# Nanobody edits against a Finegoldia glutaredoxin domain

The target is a glutaredoxin domain-containing protein from Finegoldia: MKLKLYMSEKCPDCVDAIEILKNAGIDYEEINITDSMKNLKEFFTYRDNRKEFESIVKDNKVGVPMITDGKKIVFFEKLEDLRVFDED

The starting binder is a nanobody (VHH): QVQLVESGGGLVQAGGSLRLSCAASGFISSIVGMNWFRRAPGKEREFVAAIMLSDGDTFYTDSVQGRFTISRDHAKNTVSLQMNSLRPEDTAVYYCAAMAFTPVDAEYYWGQGTRVTVSA

Predicted starting complex, target first:
Amino acid sequence: MKLKLYMSEKCPDCVDAIEILKNAGIDYEEINITDSMKNLKEFFTYRDNRKEFESIVKDNKVGVPMITDGKKIVFFEKLEDLRVFDED
Amino acid sequence: QVQLVESGGGLVQAGGSLRLSCAASGFISSIVGMNWFRRAPGKEREFVAAIMLSDGDTFYTDSVQGRFTISRDHAKNTVSLQMNSLRPEDTAVYYCAAMAFTPVDAEYYWGQGTRVTVSA
Repeated sequence: MKLKLYMSEKCPDCVDAIEILKNAGIDYEEINITDSMKNLKEFFTYRDNRKEFESIVKDNKVGVPMITDGKKIVFFEKLEDLRVFDED
Repeated sequence: QVQLVESGGGLVQAGGSLRLSCAASGFISSIVGMNWFRRAPGKEREFVAAIMLSDGDTFYTDSVQGRFTISRDHAKNTVSLQMNSLRPEDTAVYYCAAMAFTPVDAEYYWGQGTRVTVSA
């Protein structure tokens, strides 16, 4: 299982999230949505299809930083948020 | 703080062309990319095209590749979608959207949509 972080370096919350993850030694792949149109398209499939995005869309937010394992997603704020990926 | 206004929708026969425009106003310096989405009757909204304003990189969904062209007018802060070889399945409400990053937030702005109807 590999974690993906959907992010942009232009987003201060994303910069904070990257620092938290790196300091904790978390293995993850950065998916920069402002550097790659392929990555932006992948992000939009989540944004358009996932119930978790309903409030994000309603509030006119982009929805980054977002972490996923391909099944579950979390709008990341703190290391404890990763517990969702340990549950079966 | 960003307002988007679409124009250019209408009724066209299959094989025809339309050009949509999206004008941005307000805090436009925060915009990093602009997109077109569409929602066909009875279907979910889908991505159509994107342009990154910093370098002009573009991307299209497979079903419009080679037929639609997104472009930008630097002087007027507008983005256009040239739609050629239109098919009935392109019938939808087309939405312009802008991704904006400020020092405090990452926000997405939407226009009201413009209707495109392609008749057989």

The target site combines loop residues (S8, K10, C11, I33 to S36, N60 to V62, and V64) with helical ones (P12, M37, L40, K41, F44, R47 and D59). Numbering is sequential along each chain and follows no antibody scheme.

All structures and outcomes here come from computation, not from measurement. Every edit is in the binder, and each mutant is compared with the parent, the best design so far. The first parent is the starting nanobody, which has no reliably modelled position on the target.

## The CDR2 and CDR3 loops

What does F59Y, which adds a hydroxyl to a ring in CDR2, do to the design?

Prediction: Predicted affinity stays about the same, and the parent is kept. Neither version can be placed on the target with confidence, so there are no contacts to compare.

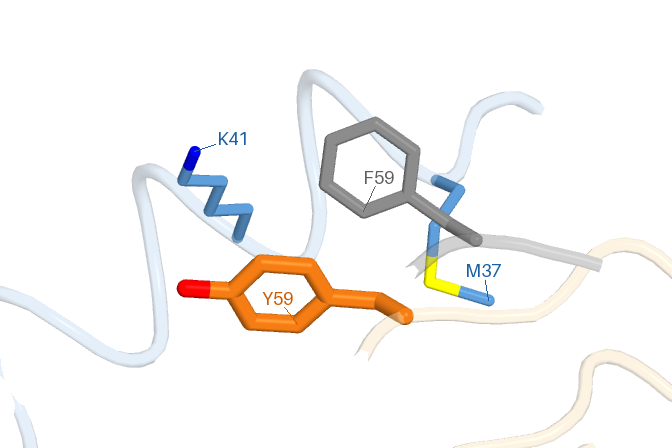
F59Y is shown with target M37 and K41, the old side chain in gray, the new one in orange and target residues in blue. The close-ups each come from a single predicted structure, whose polar contacts are dashed; a bond that most other predictions lack is treated as absent in the text.

What follows when Y108F removes a hydroxyl from a ring in CDR3?

Prediction: Predicted affinity rises, and Y108F is carried forward. The binder now takes a defined position, with F108 resting against target F44, R47 and V62 and forming a backbone-to-backbone hydrogen bond with target N60. This largely nonpolar patch probably suits a plain ring because a hydroxyl is costly to bury without a partner.

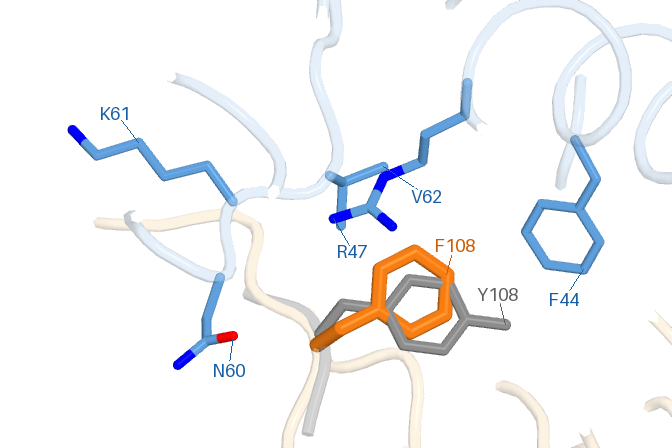
Y108F is shown among target F44, R47, N60, K61 and V62.

How does the design respond to M99V in CDR3?

Prediction: Predicted affinity falls sharply, so M99 stays. The parent's methionine lies against target L40 and V62, whereas the mutant no longer docks convincingly. Short, branched valine may be unable to span those two hydrophobic side chains.

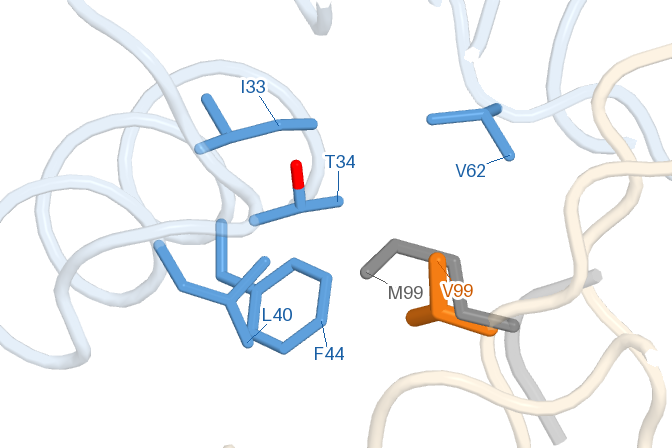
M99V appears with target I33, T34, L40, F44 and V62.

What is the effect of E107R, a charge reversal in CDR3?

Prediction: The edit raises predicted affinity and joins the parent. E107 only grazes target N60, K61 and V62, while R107 hydrogen-bonds to the backbone of target D59. Arginine's long side chain can donate a hydrogen bond to a backbone carbonyl, which glutamate cannot, and this plausibly explains the gain.

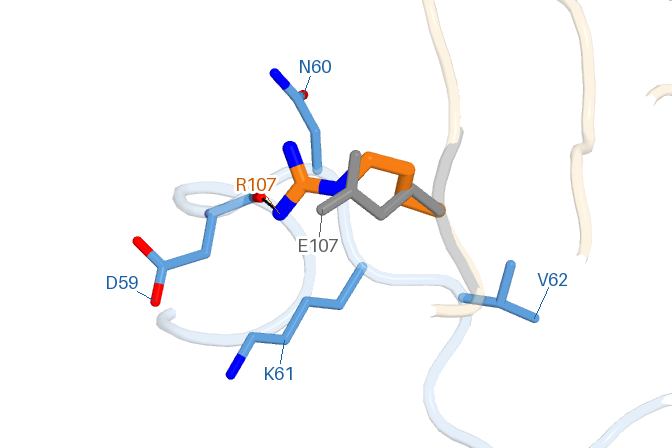
E107R is drawn beside target D59, N60, K61 and V62.

How does M52F/F108I, which adds a ring to CDR2 and removes one from CDR3, compare with the parent?

Prediction: Predicted affinity holds roughly steady, and neither edit is kept. M52 touches target T34 and M37, and F52 extends this to D35, S36 and L40. I108 preserves the contacts of F108, and binder F37 now meets target F44. Both positions seem to accept another large hydrophobic residue, although a gain at one could mask a loss at the other.

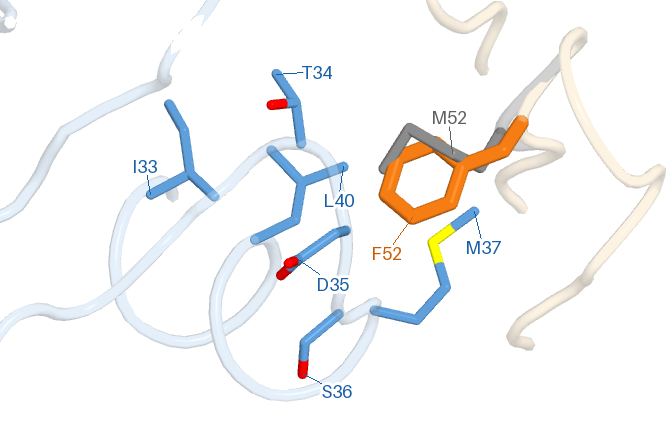
M52F is shown with target I33 to M37 and L40.

What happens with A50V/F108T, which puts a branched side chain in both CDR2 and CDR3?

Prediction: There is a large fall in predicted affinity, and the parent stands. In the parent, A50 touches target M37 and F108 covers target F44, R47 and V62, but the mutant has no dependable placement. Small, polar threonine may serve the F44 patch poorly, though the valine could also be responsible.

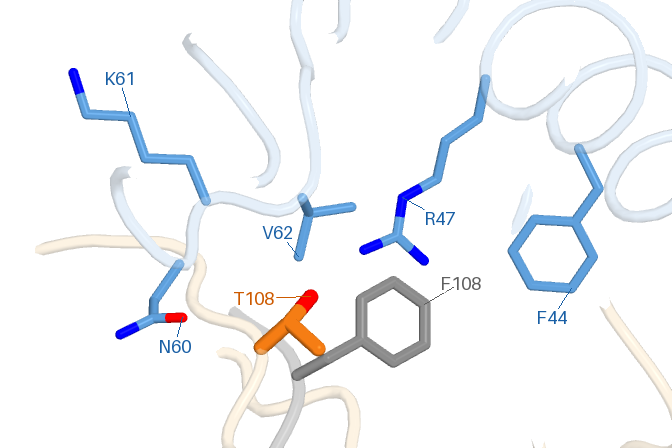
F108T appears with target F44, R47, N60, K61 and V62.

## CDR1 and the target's D59 to V62 stretch

What comes of G33I, which gives a CDR1 glycine position a side chain?

Prediction: Predicted affinity rises steeply, making this mutant the parent. Glycine has no lasting contact, whereas binder I33 sits against target L40. Binder V32 also gains target T34, and binder M52 gains target D35 and S36, although binder M99 loses L40. Isoleucine likely fills empty space beside the leucine and may also steady the loop.

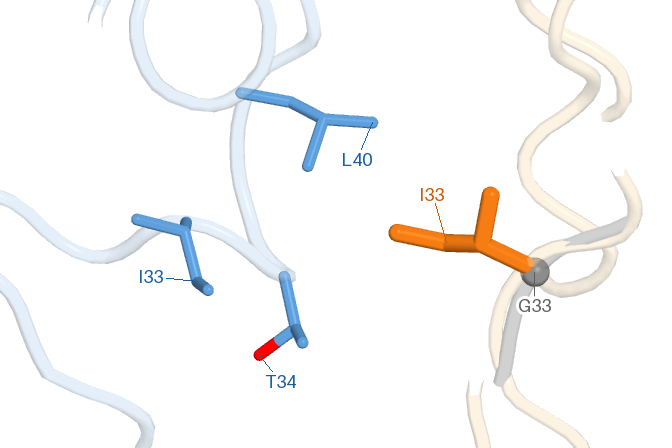
Binder edit G33I is shown with the target's I33, T34 and L40.

Which way, if any, does R107H in CDR3 move the design?

Prediction: Predicted affinity falls, and R107 is retained. Both side chains touch target N60, but histidine hydrogen-bonds to the backbone of N60 instead of target D59. Arginine's greater reach, or its more dependable positive charge, may be what matters.

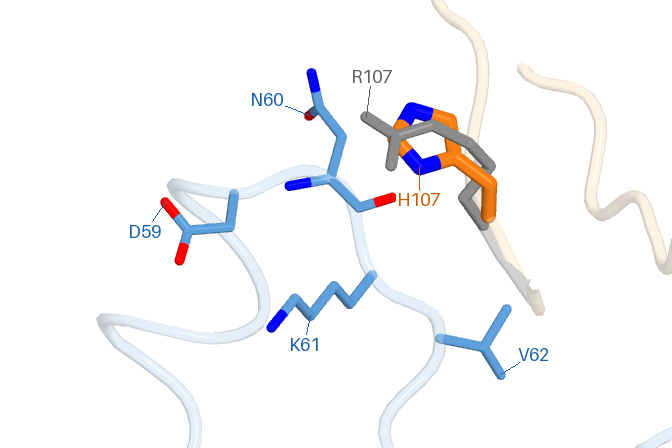
R107H is drawn with target D59, N60, K61 and V62.

How does the pair I51M/A106E, in CDR2 and CDR3 respectively, fare?

Prediction: Little changes in predicted affinity, so the parent remains. Binder residue 51 only skims target M37 in either form. E106 keeps alanine's packing and backbone hydrogen bond with target V62 and adds target C11, while binder F101 gains V62. The glutamate also lies near target D13, where repulsion between like charges may cancel the extra packing.

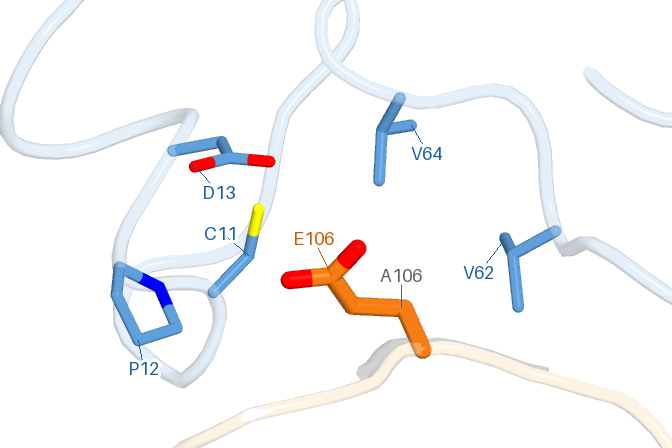
A106E is shown with target C11, P12, D13, V62 and V64.

## The target surfaces around M37 and C11

What results from the two CDR2 edits A50K/T58S?

Prediction: Predicted affinity rises, and both edits pass into the parent. A50 by now only brushes target M37 and L40, whereas K50 packs against M37, perhaps through its long hydrocarbon stem. Binder residue 58 hardly reaches M37 before or after. Binder M99 gains target I33 and L40, while binder F47, M52 and D57 lose target F44, D35 and M37, respectively. The effects of the two edits cannot be separated.

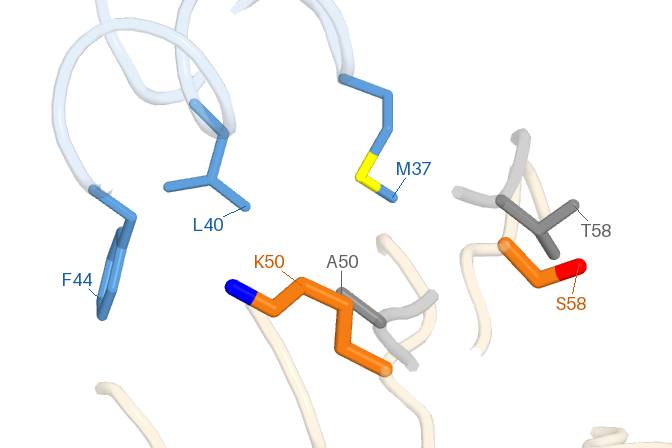
A50K and T58S appear with target M37, L40 and F44.

What does M52R, which places a positive charge in CDR2, do?

Prediction: It brings a steep fall in predicted affinity and is dropped. M52 lies across target T34, S36 and M37, and R52 trades that packing for hydrogen bonds to the backbone of target T34 and D35. Binder K50 gains target L40, but binder F59 loses M37 and binder M99 loses target I33 and F44. The new bonds apparently cannot repay the lost nonpolar contact.

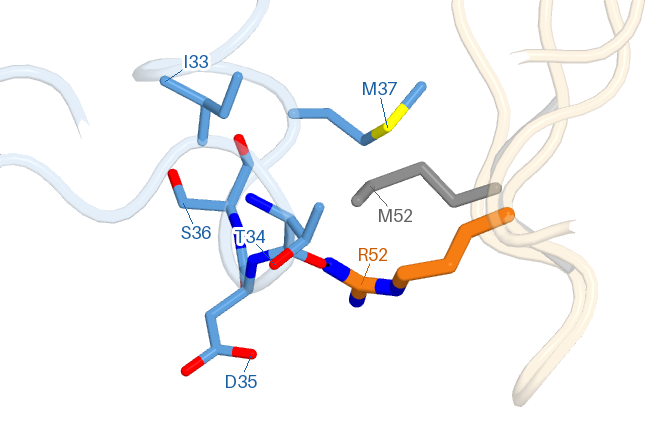
M52R is shown along target I33 to M37.

How does A106T in CDR3 compare with the parent?

Prediction: With threonine, predicted affinity falls, so A106 stays. T106 keeps the packing and backbone bond with target V62 and adds target C11, while binder M99 loses target I33. Size alone is an unlikely cause, since the larger glutamate is tolerated alongside I51M. Branching next to the backbone may instead disturb the loop.

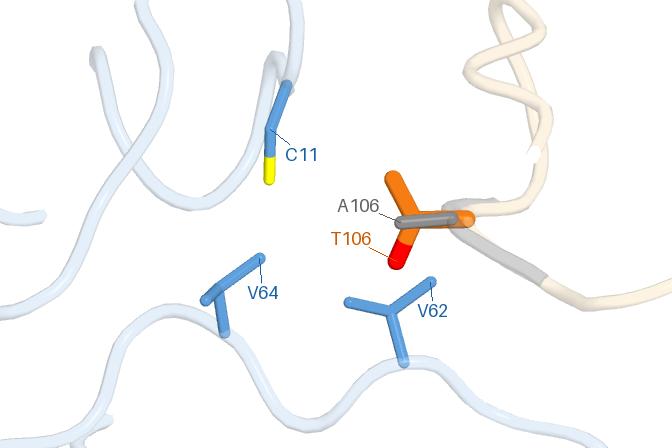
A106T is drawn with target C11, V62 and V64.

What happens when M52V exchanges one hydrophobic CDR2 residue for another?

Prediction: Predicted affinity falls a long way, and the parent is unchanged. Of methionine's partners, target T34, S36 and M37, valine keeps only M37, and binder M99 loses target I33 and L40. Taken with the phenylalanine and arginine mutants, this suggests that position 52 needs both reach and nonpolar character.

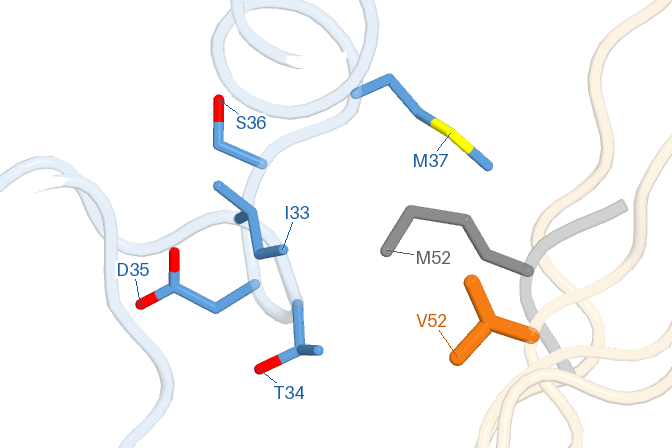
M52V appears beside target I33 to M37.

## CDR1 and CDR3, from the target's K10 loop to its N60 loop

What is the outcome of V32A/P103R, in CDR1 and CDR3 respectively?

Prediction: Predicted affinity is essentially level, and neither edit is adopted. A32 touches target K10 and T34 as valine does, and binder residue 103 has only a glancing contact with target P12 in either form. Binder D57 regains target M37. With their contacts preserved, both edited positions appear fairly permissive.

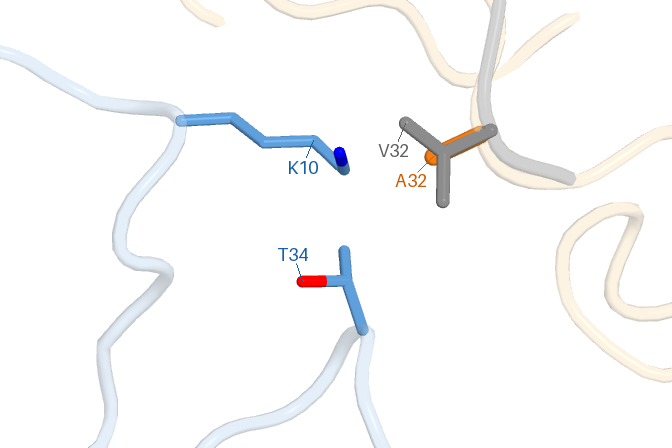
V32A is shown with target K10 and T34.

How does the design respond to P103I/R107Y, both in CDR3?

Prediction: Predicted affinity falls heavily, and the parent is kept. I103, like proline, scarcely meets target P12. Y107 leans on target K61, giving up arginine's bond to target D59 and its contact with N60, and binder D105 now sits near the like-charged target D13. Losing the D59 bond fits the R107H result, but removing proline may also reshape the loop.

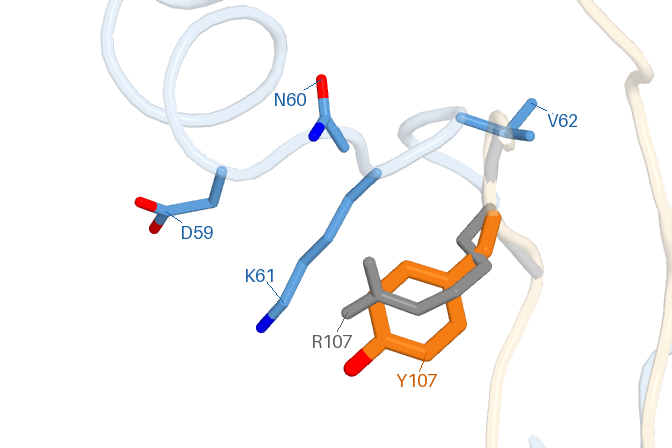
R107Y is drawn with target D59, N60, K61 and V62.

What follows from M99F, which puts an aromatic ring in CDR3?

Prediction: A large fall in predicted affinity leaves M99 in place. Methionine touches target I33, L40, F44 and V62, and phenylalanine swaps I33 for target R47. Binder M52 gains target D35 and binder F108 gains target N60, but F108 loses F44, R47 and V62. The rigid ring seems to crowd F108 off its patch. Since valine also fares poorly, position 99 probably needs length with flexibility.

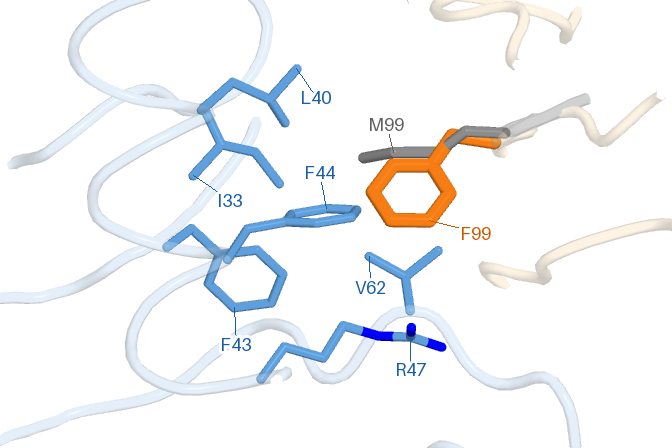
M99F appears among target I33, L40, F43, F44, R47 and V62.

What is the effect of F101T, which exchanges a CDR3 ring for a small polar group?

Prediction: Predicted affinity falls sharply, so F101 remains. Its ring covers target S8, K10, C11 and T34, while threonine reaches only K10, and binder M99 loses target I33. A broad side chain is probably needed to bridge these two target loops.

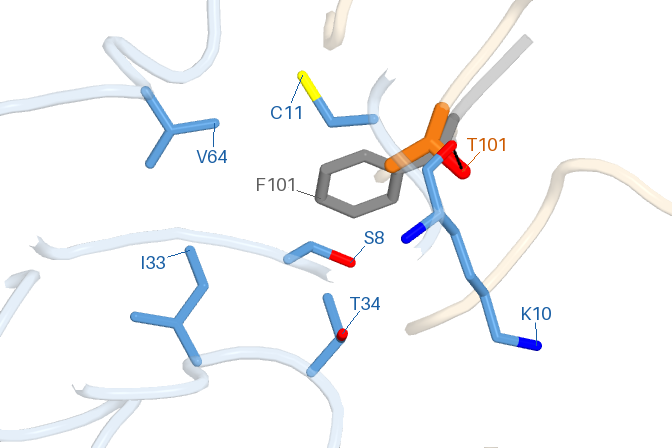
F101T is shown with target S8, K10, C11, I33, T34 and V64.

## The whole interface

The best design carries G33I/A50K/T58S/E107R/Y108F. Its interface is confidently modelled, and its predicted affinity is far above that of the start.

Its sequence is: QVQLVESGGGLVQAGGSLRLSCAASGFISSIVIMNWFRRAPGKEREFVAKIMLSDGDSFYTDSVQGRFTISRDHAKNTVSLQMNSLRPEDTAVYYCAAMAFTPVDARFYWGQGTRVTVSA

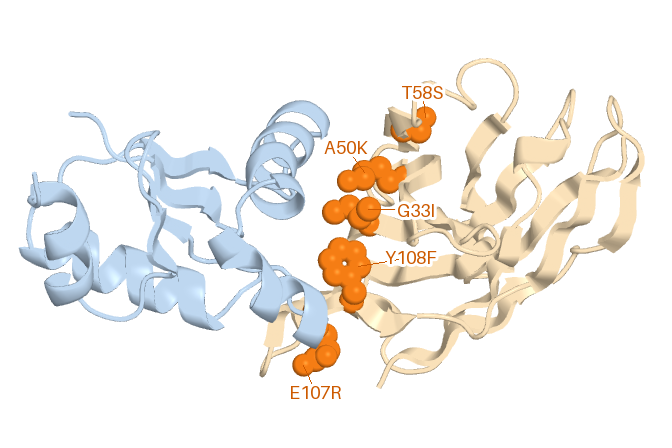
The final complex shows the target in pale blue and the binder in pale orange, with side chains that differ from the start as orange spheres.

The predictions favor a hydrophobic center with closely matched shapes. Flexible binder M99 spans target I33, L40, F44 and V62, and binder I33 adds packing on L40. Binder position 108 prefers a large nonpolar residue against target F44, R47 and V62, while the ring of binder F101 covers target S8, K10, C11 and T34.

Around target M37, they favor a long, nonpolar side chain at binder position 52. Binder F59 and K50 also pack here, although the benefit of K50 is seen only together with S58.

Along target D59 to V62, they favor hydrogen bonds. Binder R107 reaches the D59 backbone, the backbones of binder A106 and F108 pair with those of V62 and N60, and binder framework residue W110 also bonds to N60.

In the binder, the predictions argue against glycine at 33, valine or arginine at 52, valine or phenylalanine at 99, threonine at 101 or 106, replacing arginine at 107, and tyrosine at 108. They favor edits that fill unused space while leaving the central packing intact.